# Fitting a Nanobody to Trigger Factor's FKBP-Type Domain

The target is the FKBP-type PPIase domain of trigger factor from *Thermus thermophilus*; trigger factor is a bacterial chaperone that helps new proteins fold. The binder is a nanobody, a single antibody domain that usually grips with three loops, CDR1 to CDR3.

Target sequence: KDHLFVRTEEGAEFPIDLAKALPHVREALLGKKAGDVVMVPVLNDKGEKVREVRTEVLEVKTLKLP

Starting nanobody sequence: EVQLQASGGGFVQPGGSLRLSCAASGYTLSTYTVGWFRQAPGKEREFVSAITSSRGDNTYYADSVKGRFTISRDNSKNTVYLQMNSLRAEDTATYYCAPGFSSRGLTSLGGYIYWGQGTQVTVSS

Co-folded model of the target and the binder:
């Protein structure tokens, strides 16, 4: 599974382990590569999209499963 | 591998205090919004508190915990704390911390990246 390092529109940079990410975050980022800009949805408690966060993929590391 | 660890739960009498910790390894937690949520048996997970990092450390609290709980960040320890004072039976729950994408959507579960294991807080006489 992919392990991404990203930068958001607010300037925060952090890793995301796609295997642990909530489904809507994983779906938005799955298959993306360094340099891609992704609109990651933010859902309310009813599962409805209420906004998107512009997110740039800085690095992609693919974990090798045992 | 990135790990996020909520800890510090326990058994306490009403009126007592506990301090929960949200610590991370493999990345710098201070770059995230960090939120605390809790879930009692048979109830939905609900927002407790959050601290942001995008424009300084702004703090947010659910109405039910204002004045009793304090969220703080210690960057030297890569840890966010939730100090819980004047505990009540209704505070009994599993408490979870999670990293968030932004300073928006703080009170919604879907505004966070992932959820780790929680820590149990039991308030009973």
């Amino acid at each position: 599974k992919d392990h991404l390092f990203v930068r958001t529109e607010e300037g925060a940079e952090f890793p995301i382990d796609l295997a642990k990410a909530l489904p809507h975050v994983r779906e938005a980022l799955l298959g993306k590569k360094a340099g891609d800009v992704v609109m990651v949805p933010v859902l309310n408690d009813k599962g409805e999209k209420v906004r998107e966060v512009r997110t740039e993929v800085l690095e992609v590391k693919t974990l090798k499963l045992p | 591998e990135v790990q996020l660890q909520a800890s510090g739960g326990g058994f306490v009498q009403p009126g007592g205090s506990l301090r929960l910790s949200c610590a991370a390894s493999g990345y710098t937690l201070s770059t995230y919004t960090v939120g605390w949520f809790r879930q009692a048996p048979g109830k939905e997970r609900e927002f407790v508190s959050a601290i942001t990092s995008s424009r300084g450390d702004n703090t947010y609290y659910a109405d039910s915990v204002k004045g009793r709980f304090t969220i703080s960040r210690d960057n030297s320890k890569n840890t966010v704390y939730l100090q819980m004072n004047s505990l009540r039976a209704e505070d009994t729950a599993t408490y979870y911390c999670a990293p968030g994408f932004s300073s928006r959507g703080l009170t919604s579960l879907g505004g966070y990246i992932y959820w780790g294991q929680g820590t149990q807080v039991t308030v009973s006489s």

Residues are numbered sequentially along each chain as shown, not by an antibody scheme. Everything here, structures and outcomes alike, is computed; nothing has been measured at the bench.

## The site and the starting grip

The modelled site is a greasy surface with charged edges. At its center lie the target's Phe14, Pro15, Ile16, Val25 and Val40. Around them sit acidic Glu9, Glu10 and Asp17, and basic Lys20 and Arg51.

The nanobody covers it mainly with CDR3, helped by CDR1 and the start of its framework. Binder Phe101 and Ile113 fill the greasy center, Tyr27 and Tyr32 cover Pro15, and Gly110 lines up its backbone with the target's Leu43. Each trial below changes the best design so far, called the reference, which is at first the starting nanobody.

## CDR1 and CDR3 over the greasy center

Trial 1 combines Tyr27→Met in CDR1 with Phe101→Asn in CDR3. Tyr27 lies against the target's Pro15, while Phe101 is buried among the target's Phe14, Ile16, Val25 and Val40. Summary for Tyr27→Met with Phe101→Asn: a predicted setback. The reference stays. The model gives no trustworthy placement for the variant, so its new contacts can't be read. A likely factor is that asparagine's polar side chain suits those greasy neighbors poorly.

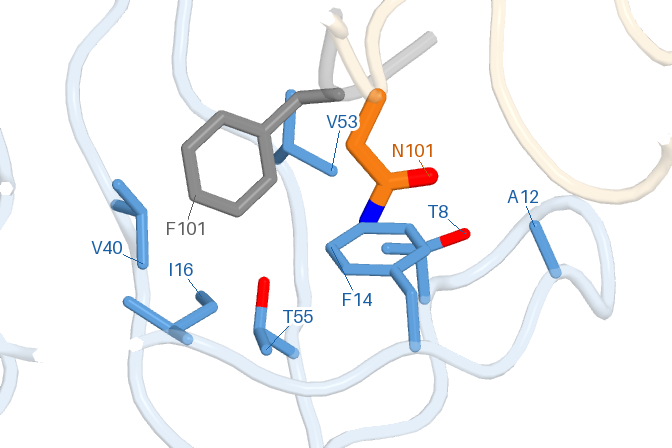
Phe101→Asn laid onto the earlier design's pose, with the old side chain in gray, the new one in orange and target residues, including Phe14, Ile16 and Val40, in blue. These views use one predicted model apiece and draw its polar contacts as dashes; some don't hold up in repeat predictions, and the text doesn't count them.

Trial 2 pairs Thr31→Tyr in CDR1 with Ile113→Trp in CDR3. The side chain of Thr31 hydrogen-bonds to the backbone of the target's Glu13. Ile113 nestles against the target's Phe14 and Ile16, and its backbone pairs with that of Leu22. According to the prediction, the variant binds the target worse than the reference, which is kept. Its pose is too uncertain to interpret, but tryptophan is much larger than isoleucine and may not fit where Ile113 sat.

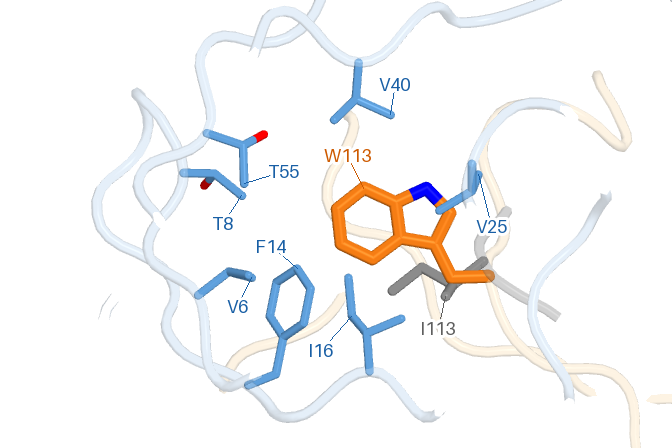
Ile113→Trp laid onto the earlier design's pose, near the target's Phe14, Ile16 and Val25.

## Along CDR3, from Gly100 to Ser108

Trial 3 brings in Gly100→Asn and Ser108→Arg. Both binder residues have only light contact: Gly100 grazes the target's Phe14, and Ser108 brushes Leu43, Asn44 and Asp45. Note: the double mutation is expected to weaken the complex with the target, so the reference is unchanged. No dependable interface emerges. Arginine could in principle attract the target's acidic Asp45, yet the prediction doesn't reward it, and the contacts don't say why.

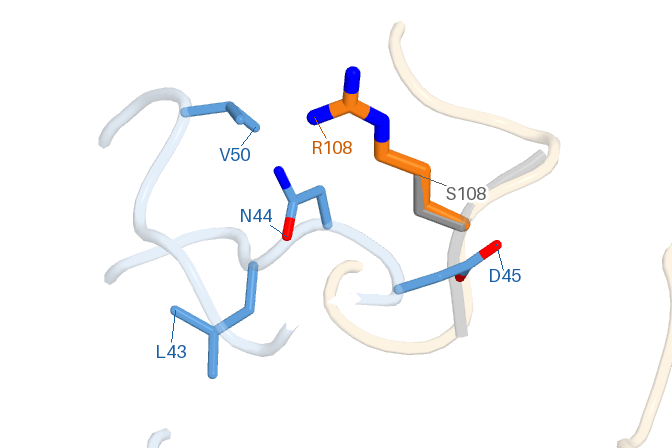
Ser108→Arg laid onto the earlier design's pose, beside the target's Leu43, Asn44, Asp45 and Val50.

Trial 4 makes Ser103→Gly and Arg104→Ser. Ser103 hydrogen-bonds to the target's Glu10 through both backbone and side chain. Arg104 forms a salt bridge with the target's Glu9 and also lies along Arg51, despite the matching charge. Together in the binder, when compared with the reference, these mutations produce looser predicted binding, and neither is kept. The new contacts can't be resolved with confidence. One plausible reason is that the pair strips away side chains that answer the target's acidic Glu9 and Glu10.

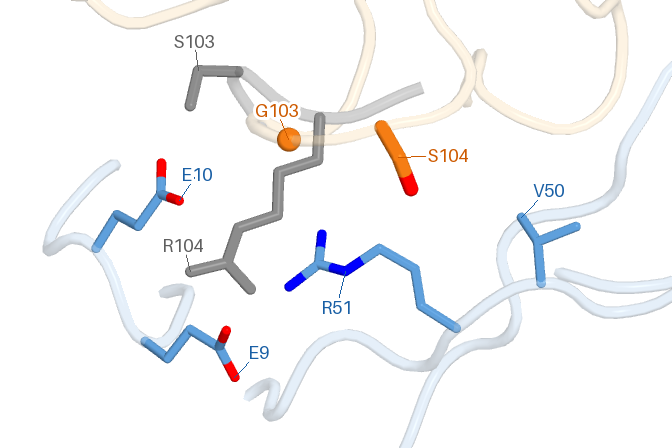
Arg104→Ser and Ser103→Gly, with the target's Glu9, Glu10, Val50 and Arg51.

## The floor around Phe14

Trial 5 tests two mild changes, Tyr32→Phe and Ile113→Leu. Tyr32 covers the target's Phe14 and Pro15 and hydrogen-bonds to the backbone of Pro15; Ile113 has the contacts described in trial 2. For Tyr32→Phe plus Ile113→Leu, the computed binding call is weakened relative to the reference, which remains in place. The variant's pose is unreliable. Phenylalanine lacks tyrosine's hydroxyl, and leucine is a differently shaped isoleucine, but nothing here shows which change matters.

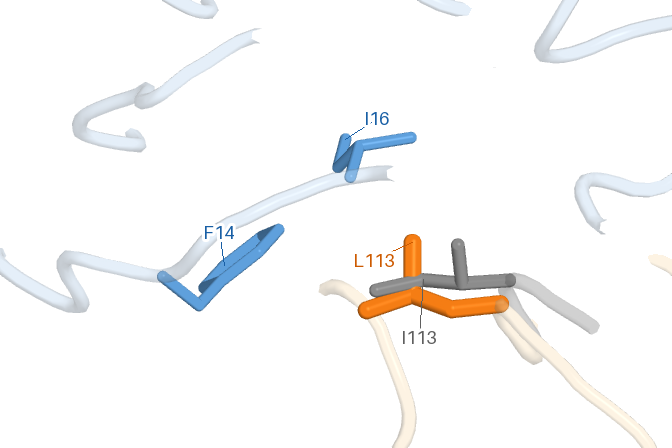
Ile113→Leu, with the target's Phe14 and Ile16.

Trial 6 returns to the same floor with Tyr32→Ile and Phe101→Leu, replacing two aromatic rings with aliphatic side chains. The old residues still have the contacts given above. Predicted binding strength for this variant seems higher than for the reference, so both mutations are carried forward. Ile32 keeps the target's Phe14 but gives up Pro15 and the hydrogen bond. Leu101 now rests on Val40 alone, and binder Ser108 settles against Asn44. The listed contacts mostly shrink, so they don't explain the gain.

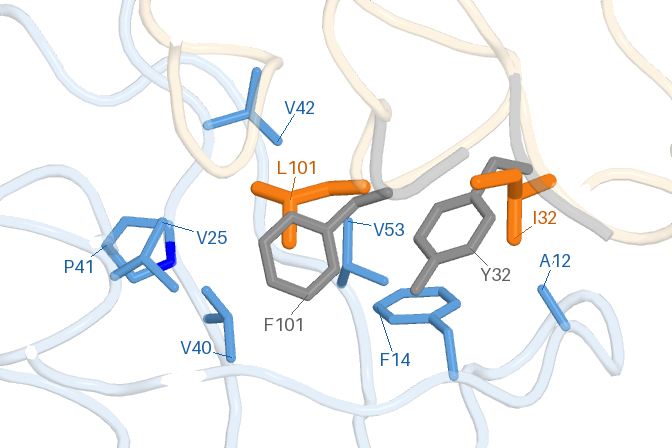
Phe101→Leu and Tyr32→Ile, with target residues including Phe14, Val25, Val40 and Val42.

## The valine patch and Gly110

Trial 7 trims one side chain and adds another: Leu101→Ala and Gly110→Thr. Leu101 touches the target's Val40. Gly110's backbone hydrogen-bonds to His24 and pairs with the backbone of Leu43. Summary for Leu101→Ala with Gly110→Thr: a large setback, as predicted, and the reference stands. The new arrangement can't be read reliably. Threonine may crowd a place where the two backbones run close, though alanine's lost bulk could matter too.

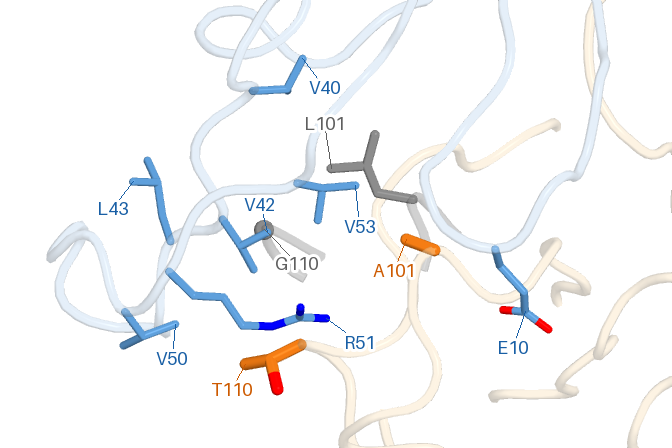
Leu101→Ala and Gly110→Thr, with target residues including Val40, Val42, Leu43 and Val53.

Trial 8 has three mutations: Leu101→Val, Leu109→Phe and Ile113→Ala. Leu101 still touches Val40, Leu109 only skims the target's Leu22 and Asp45, and Ile113 keeps its place by Phe14, Ile16 and Leu22. According to the prediction, the triple variant binds the target better than the reference, and all three changes are kept. Val101 reaches the target's Val40, Val42 and Val53, Phe109 now covers Leu22, and Ala113 retains Ile113's contacts. Elsewhere, binder Gln3 gains contacts with Pro15 and Asp17, and Tyr27 with Phe14. The broader greasy contact probably helps, but the three mutations can't be separated.

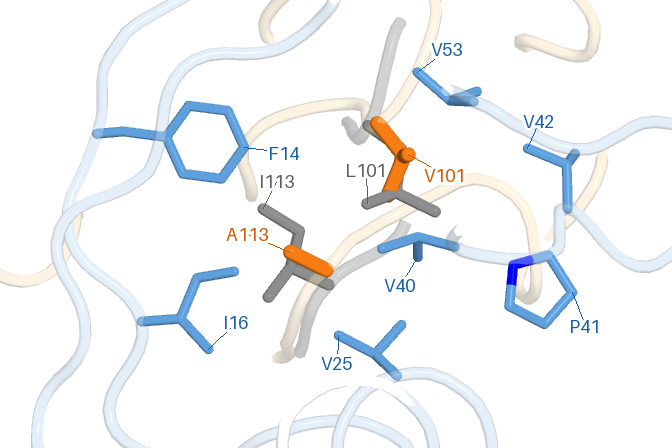
Ile113→Ala and Leu101→Val, with target residues including Phe14, Ile16, Val40, Val42 and Val53.

## The outer stretch of CDR3

Trial 9 combines Arg104→Trp with Ser108→Arg. In the current reference Arg104 still lies along the target's Arg51, without its earlier salt bridge to Glu9, and Ser108 rests on Asn44. Note: this pair is expected to weaken the complex with the target by a wide margin. The reference is retained. No firm pose comes out, so the contacts can't explain the drop or divide the blame.

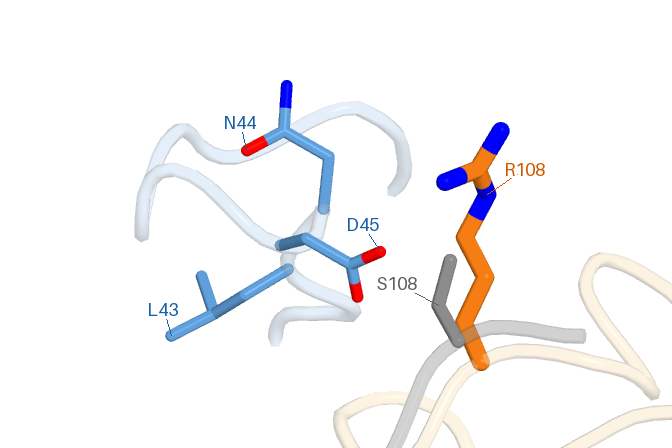
Ser108→Arg, with the target's Leu43, Asn44 and Asp45.

Trial 10 places Ser108→Pro beside Gly110→Ser. Ser108 touches Asn44, and Gly110 holds its backbone bonds to the target's His24 and Leu43. In the binder, when compared with the reference, the pair produces much looser predicted binding, and it is dropped. The interface is again unresolved. Proline is rigid and may disturb the loop, but the change at Gly110 is an equally open suspect.

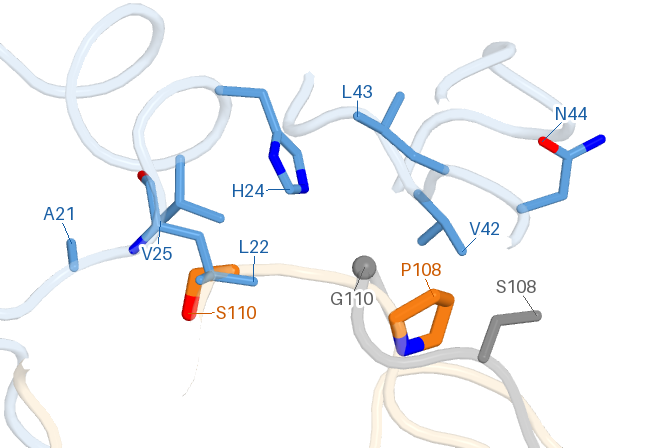
Ser108→Pro and Gly110→Ser laid onto the earlier design's pose, near target residues including His24, Leu43 and Asn44.

## CDR2, the valines and Gly110 again

Trial 11 joins Asp57→Gly in CDR2 to Val101→Leu in CDR3. Asp57 has no steady contact with the target; Val101 covers the target's Val40, Val42 and Val53. For Asp57→Gly plus Val101→Leu, the predicted binding call is improved relative to the reference, and both are carried forward. Leu101 keeps Val40 and Val42 but loses Val53, Gly57 still touches nothing steadily, and the binder's Glu1 gains a salt bridge with the target's Lys20. These contacts don't settle which mutation helps.

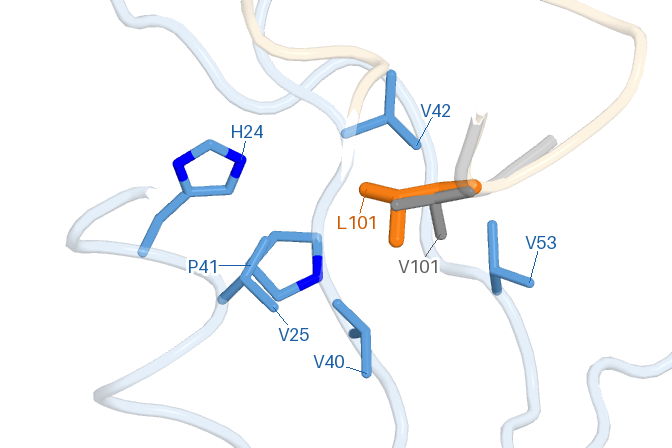
Val101→Leu, with target residues including Val40, Val42 and Val53.

Trial 12 puts glutamine at two CDR3 positions, Gly110→Gln and Tyr114→Gln. Gly110 makes its usual backbone bonds, while Tyr114 lightly touches the target's Pro15, Lys20, Ala21 and Leu22. Predicted binding strength for this variant seems far lower than for the reference, which is kept. This time the pose is readable. Gln110 retains the bond to His24 but loses the backbone pairing with Leu43, lying against that residue instead. Gln114 touches Ile16 and hydrogen-bonds to the backbone of Asp17. Binder Ser108 also gains hydrogen bonds, to Asp45 and the backbone of Leu43, while Gln3 and Phe109 lose some. The lost pairing at Leu43 may outweigh the new polar contacts.

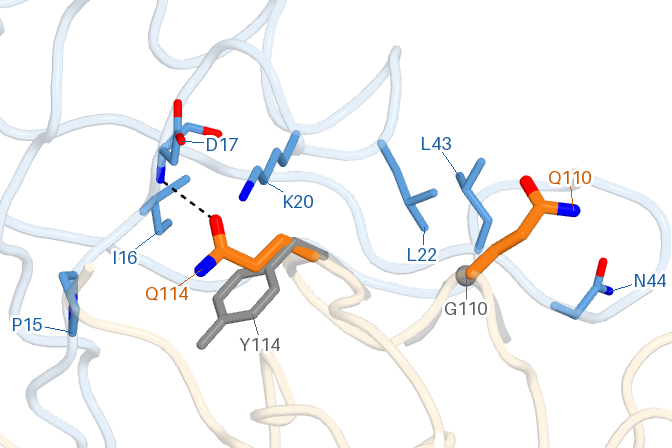
Gly110→Gln and Tyr114→Gln, with target residues including Ile16, Asp17, Leu22 and Leu43.

Trial 13 combines Thr28→Arg, Leu101→His and Gly110→Asp. Thr28, in CDR1, grazes the target's Glu13; Leu101 covers Val40 and Val42; Gly110 pairs with Leu43 and bonds to His24. Summary for the triple mutation: a large predicted setback, leaving the reference as it was. No reliable contacts replace the old ones. Histidine is more polar than leucine and probably suits the valines less well, though its two companions may contribute.

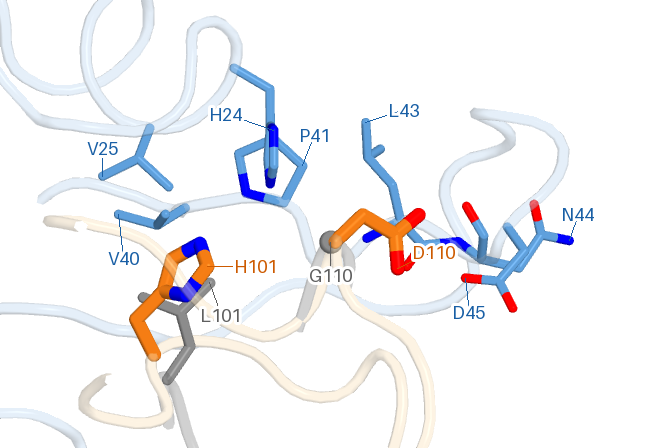
Leu101→His and Gly110→Asp laid onto the earlier design's pose, near target residues including Val40, Leu43 and Asp45.

## The CDR1 edge and Asn44

Trial 14 changes two residues at the margins, Thr28→Ser in CDR1 and Thr107→Leu in CDR3. Thr28 grazes the target's Glu13, and Thr107 just reaches Asp45. According to the prediction, the variant binds the target better than the reference, and both mutations are kept. Ser28 still only grazes Glu13, and Leu107 has no steady contact at all. The contacts offer no explanation.

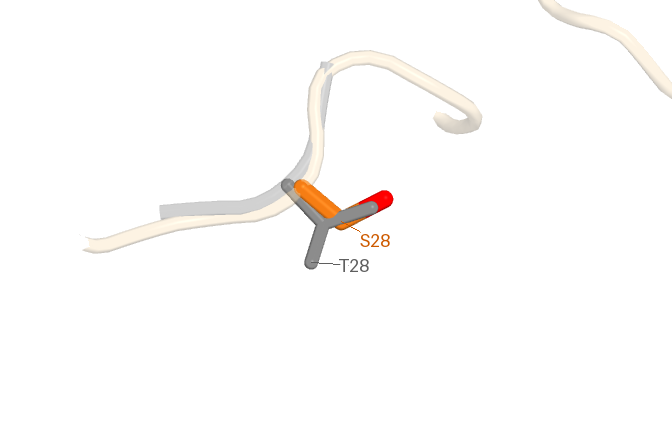
Thr28→Ser, with no target residue close enough to be drawn.

Trial 15 makes a single mutation, Ser108→Tyr. The small serine rests on the target's Asn44. Note: Ser108→Tyr is expected to strengthen the complex with the target, and it joins the reference. Tyr108 keeps Asn44 and adds Val50. Since nothing else changes, the predicted gain belongs to this residue, probably because its larger aromatic side chain covers more of the surface.

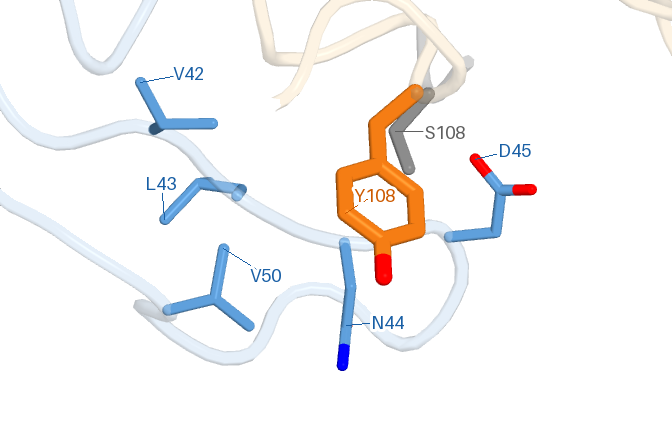
Ser108→Tyr, with the target's Val42, Leu43, Asn44, Asp45 and Val50.

Trial 16 brings together Ile32→Ser, Tyr108→Arg and Tyr112→Val. Ile32 sits on the target's Phe14, Tyr108 on Asn44 and Val50, and Tyr112 lightly touches Leu22 and Val25. In the binder, when compared with the reference, the trio produces far looser predicted binding, and none of it is kept. The pose is not dependable. Replacing greasy contacts with polar serine and charged arginine is a plausible cause, but the three effects can't be separated.

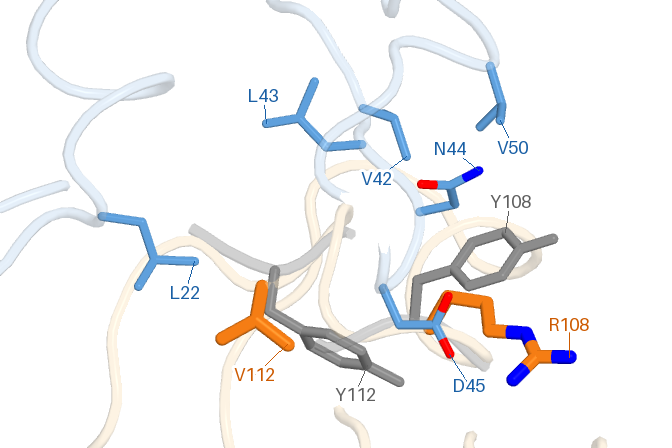
Tyr108→Arg and Tyr112→Val, with target residues including Leu22, Asn44, Asp45 and Val50.

## The finished interface

The best design is therefore the one from trial 15, predicted to bind far better than the starting nanobody. It carries Thr28→Ser, Tyr32→Ile, Asp57→Gly, Phe101→Leu, Thr107→Leu, Ser108→Tyr, Leu109→Phe and Ile113→Ala.

Final nanobody sequence: EVQLQASGGGFVQPGGSLRLSCAASGYSLSTITVGWFRQAPGKEREFVSAITSSRGGNTYYADSVKGRFTISRDNSKNTVYLQMNSLRAEDTATYYCAPGLSSRGLLYFGGYAYWGQGTQVTVSS

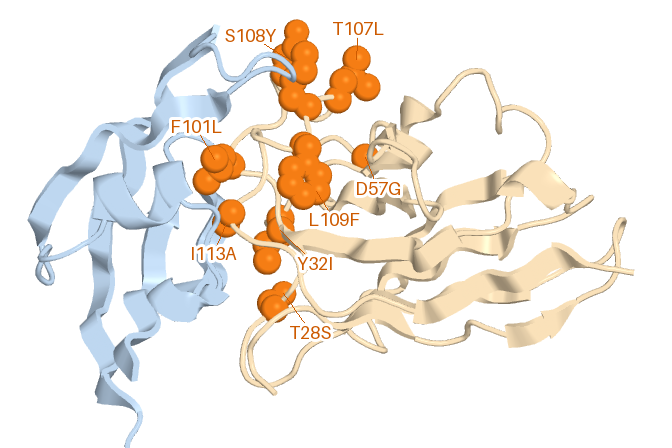
The whole final complex, with the target in pale blue, the binder in pale orange and the side chains that differ from the start as orange spheres.

## What this target wants from a binder

The predictions favor a binder that covers the target's greasy center with well-sized aliphatic groups and adds aromatic side chains around it. At binder position 101, leucine and valine both appear in improved designs, facing Val40 and Val42. Asparagine, alanine and histidine appear only in weakened ones, though always with other mutations. Position 32 does well with isoleucine against Phe14, while phenylalanine and serine fall in losing combinations. At 113, alanine is accepted and keeps the contacts with Phe14, Ile16 and Leu22; tryptophan and leucine are best avoided, with the same caution about their companions.

Position 108 gives the clearest lesson: tyrosine, tested alone, improves the prediction by covering Asn44 and Val50. Arginine there loses in every combination tried, and proline in its only one. Nearby, phenylalanine at 109 covers Leu22 within a successful trio.

Gly110 is best left alone. Threonine, serine, glutamine and aspartate all coincide with large predicted losses, consistent with a tight spot where backbone pairing with Leu43 matters, although none was tested by itself. Ser103 and Arg104 also merit keeping, for Glu10 and Arg51 respectively, since every combination that changes them is predicted to be weaker. The gains that came with changes at 28, 57 and 107 remain unexplained by contacts, so they are weaker guides for a new design.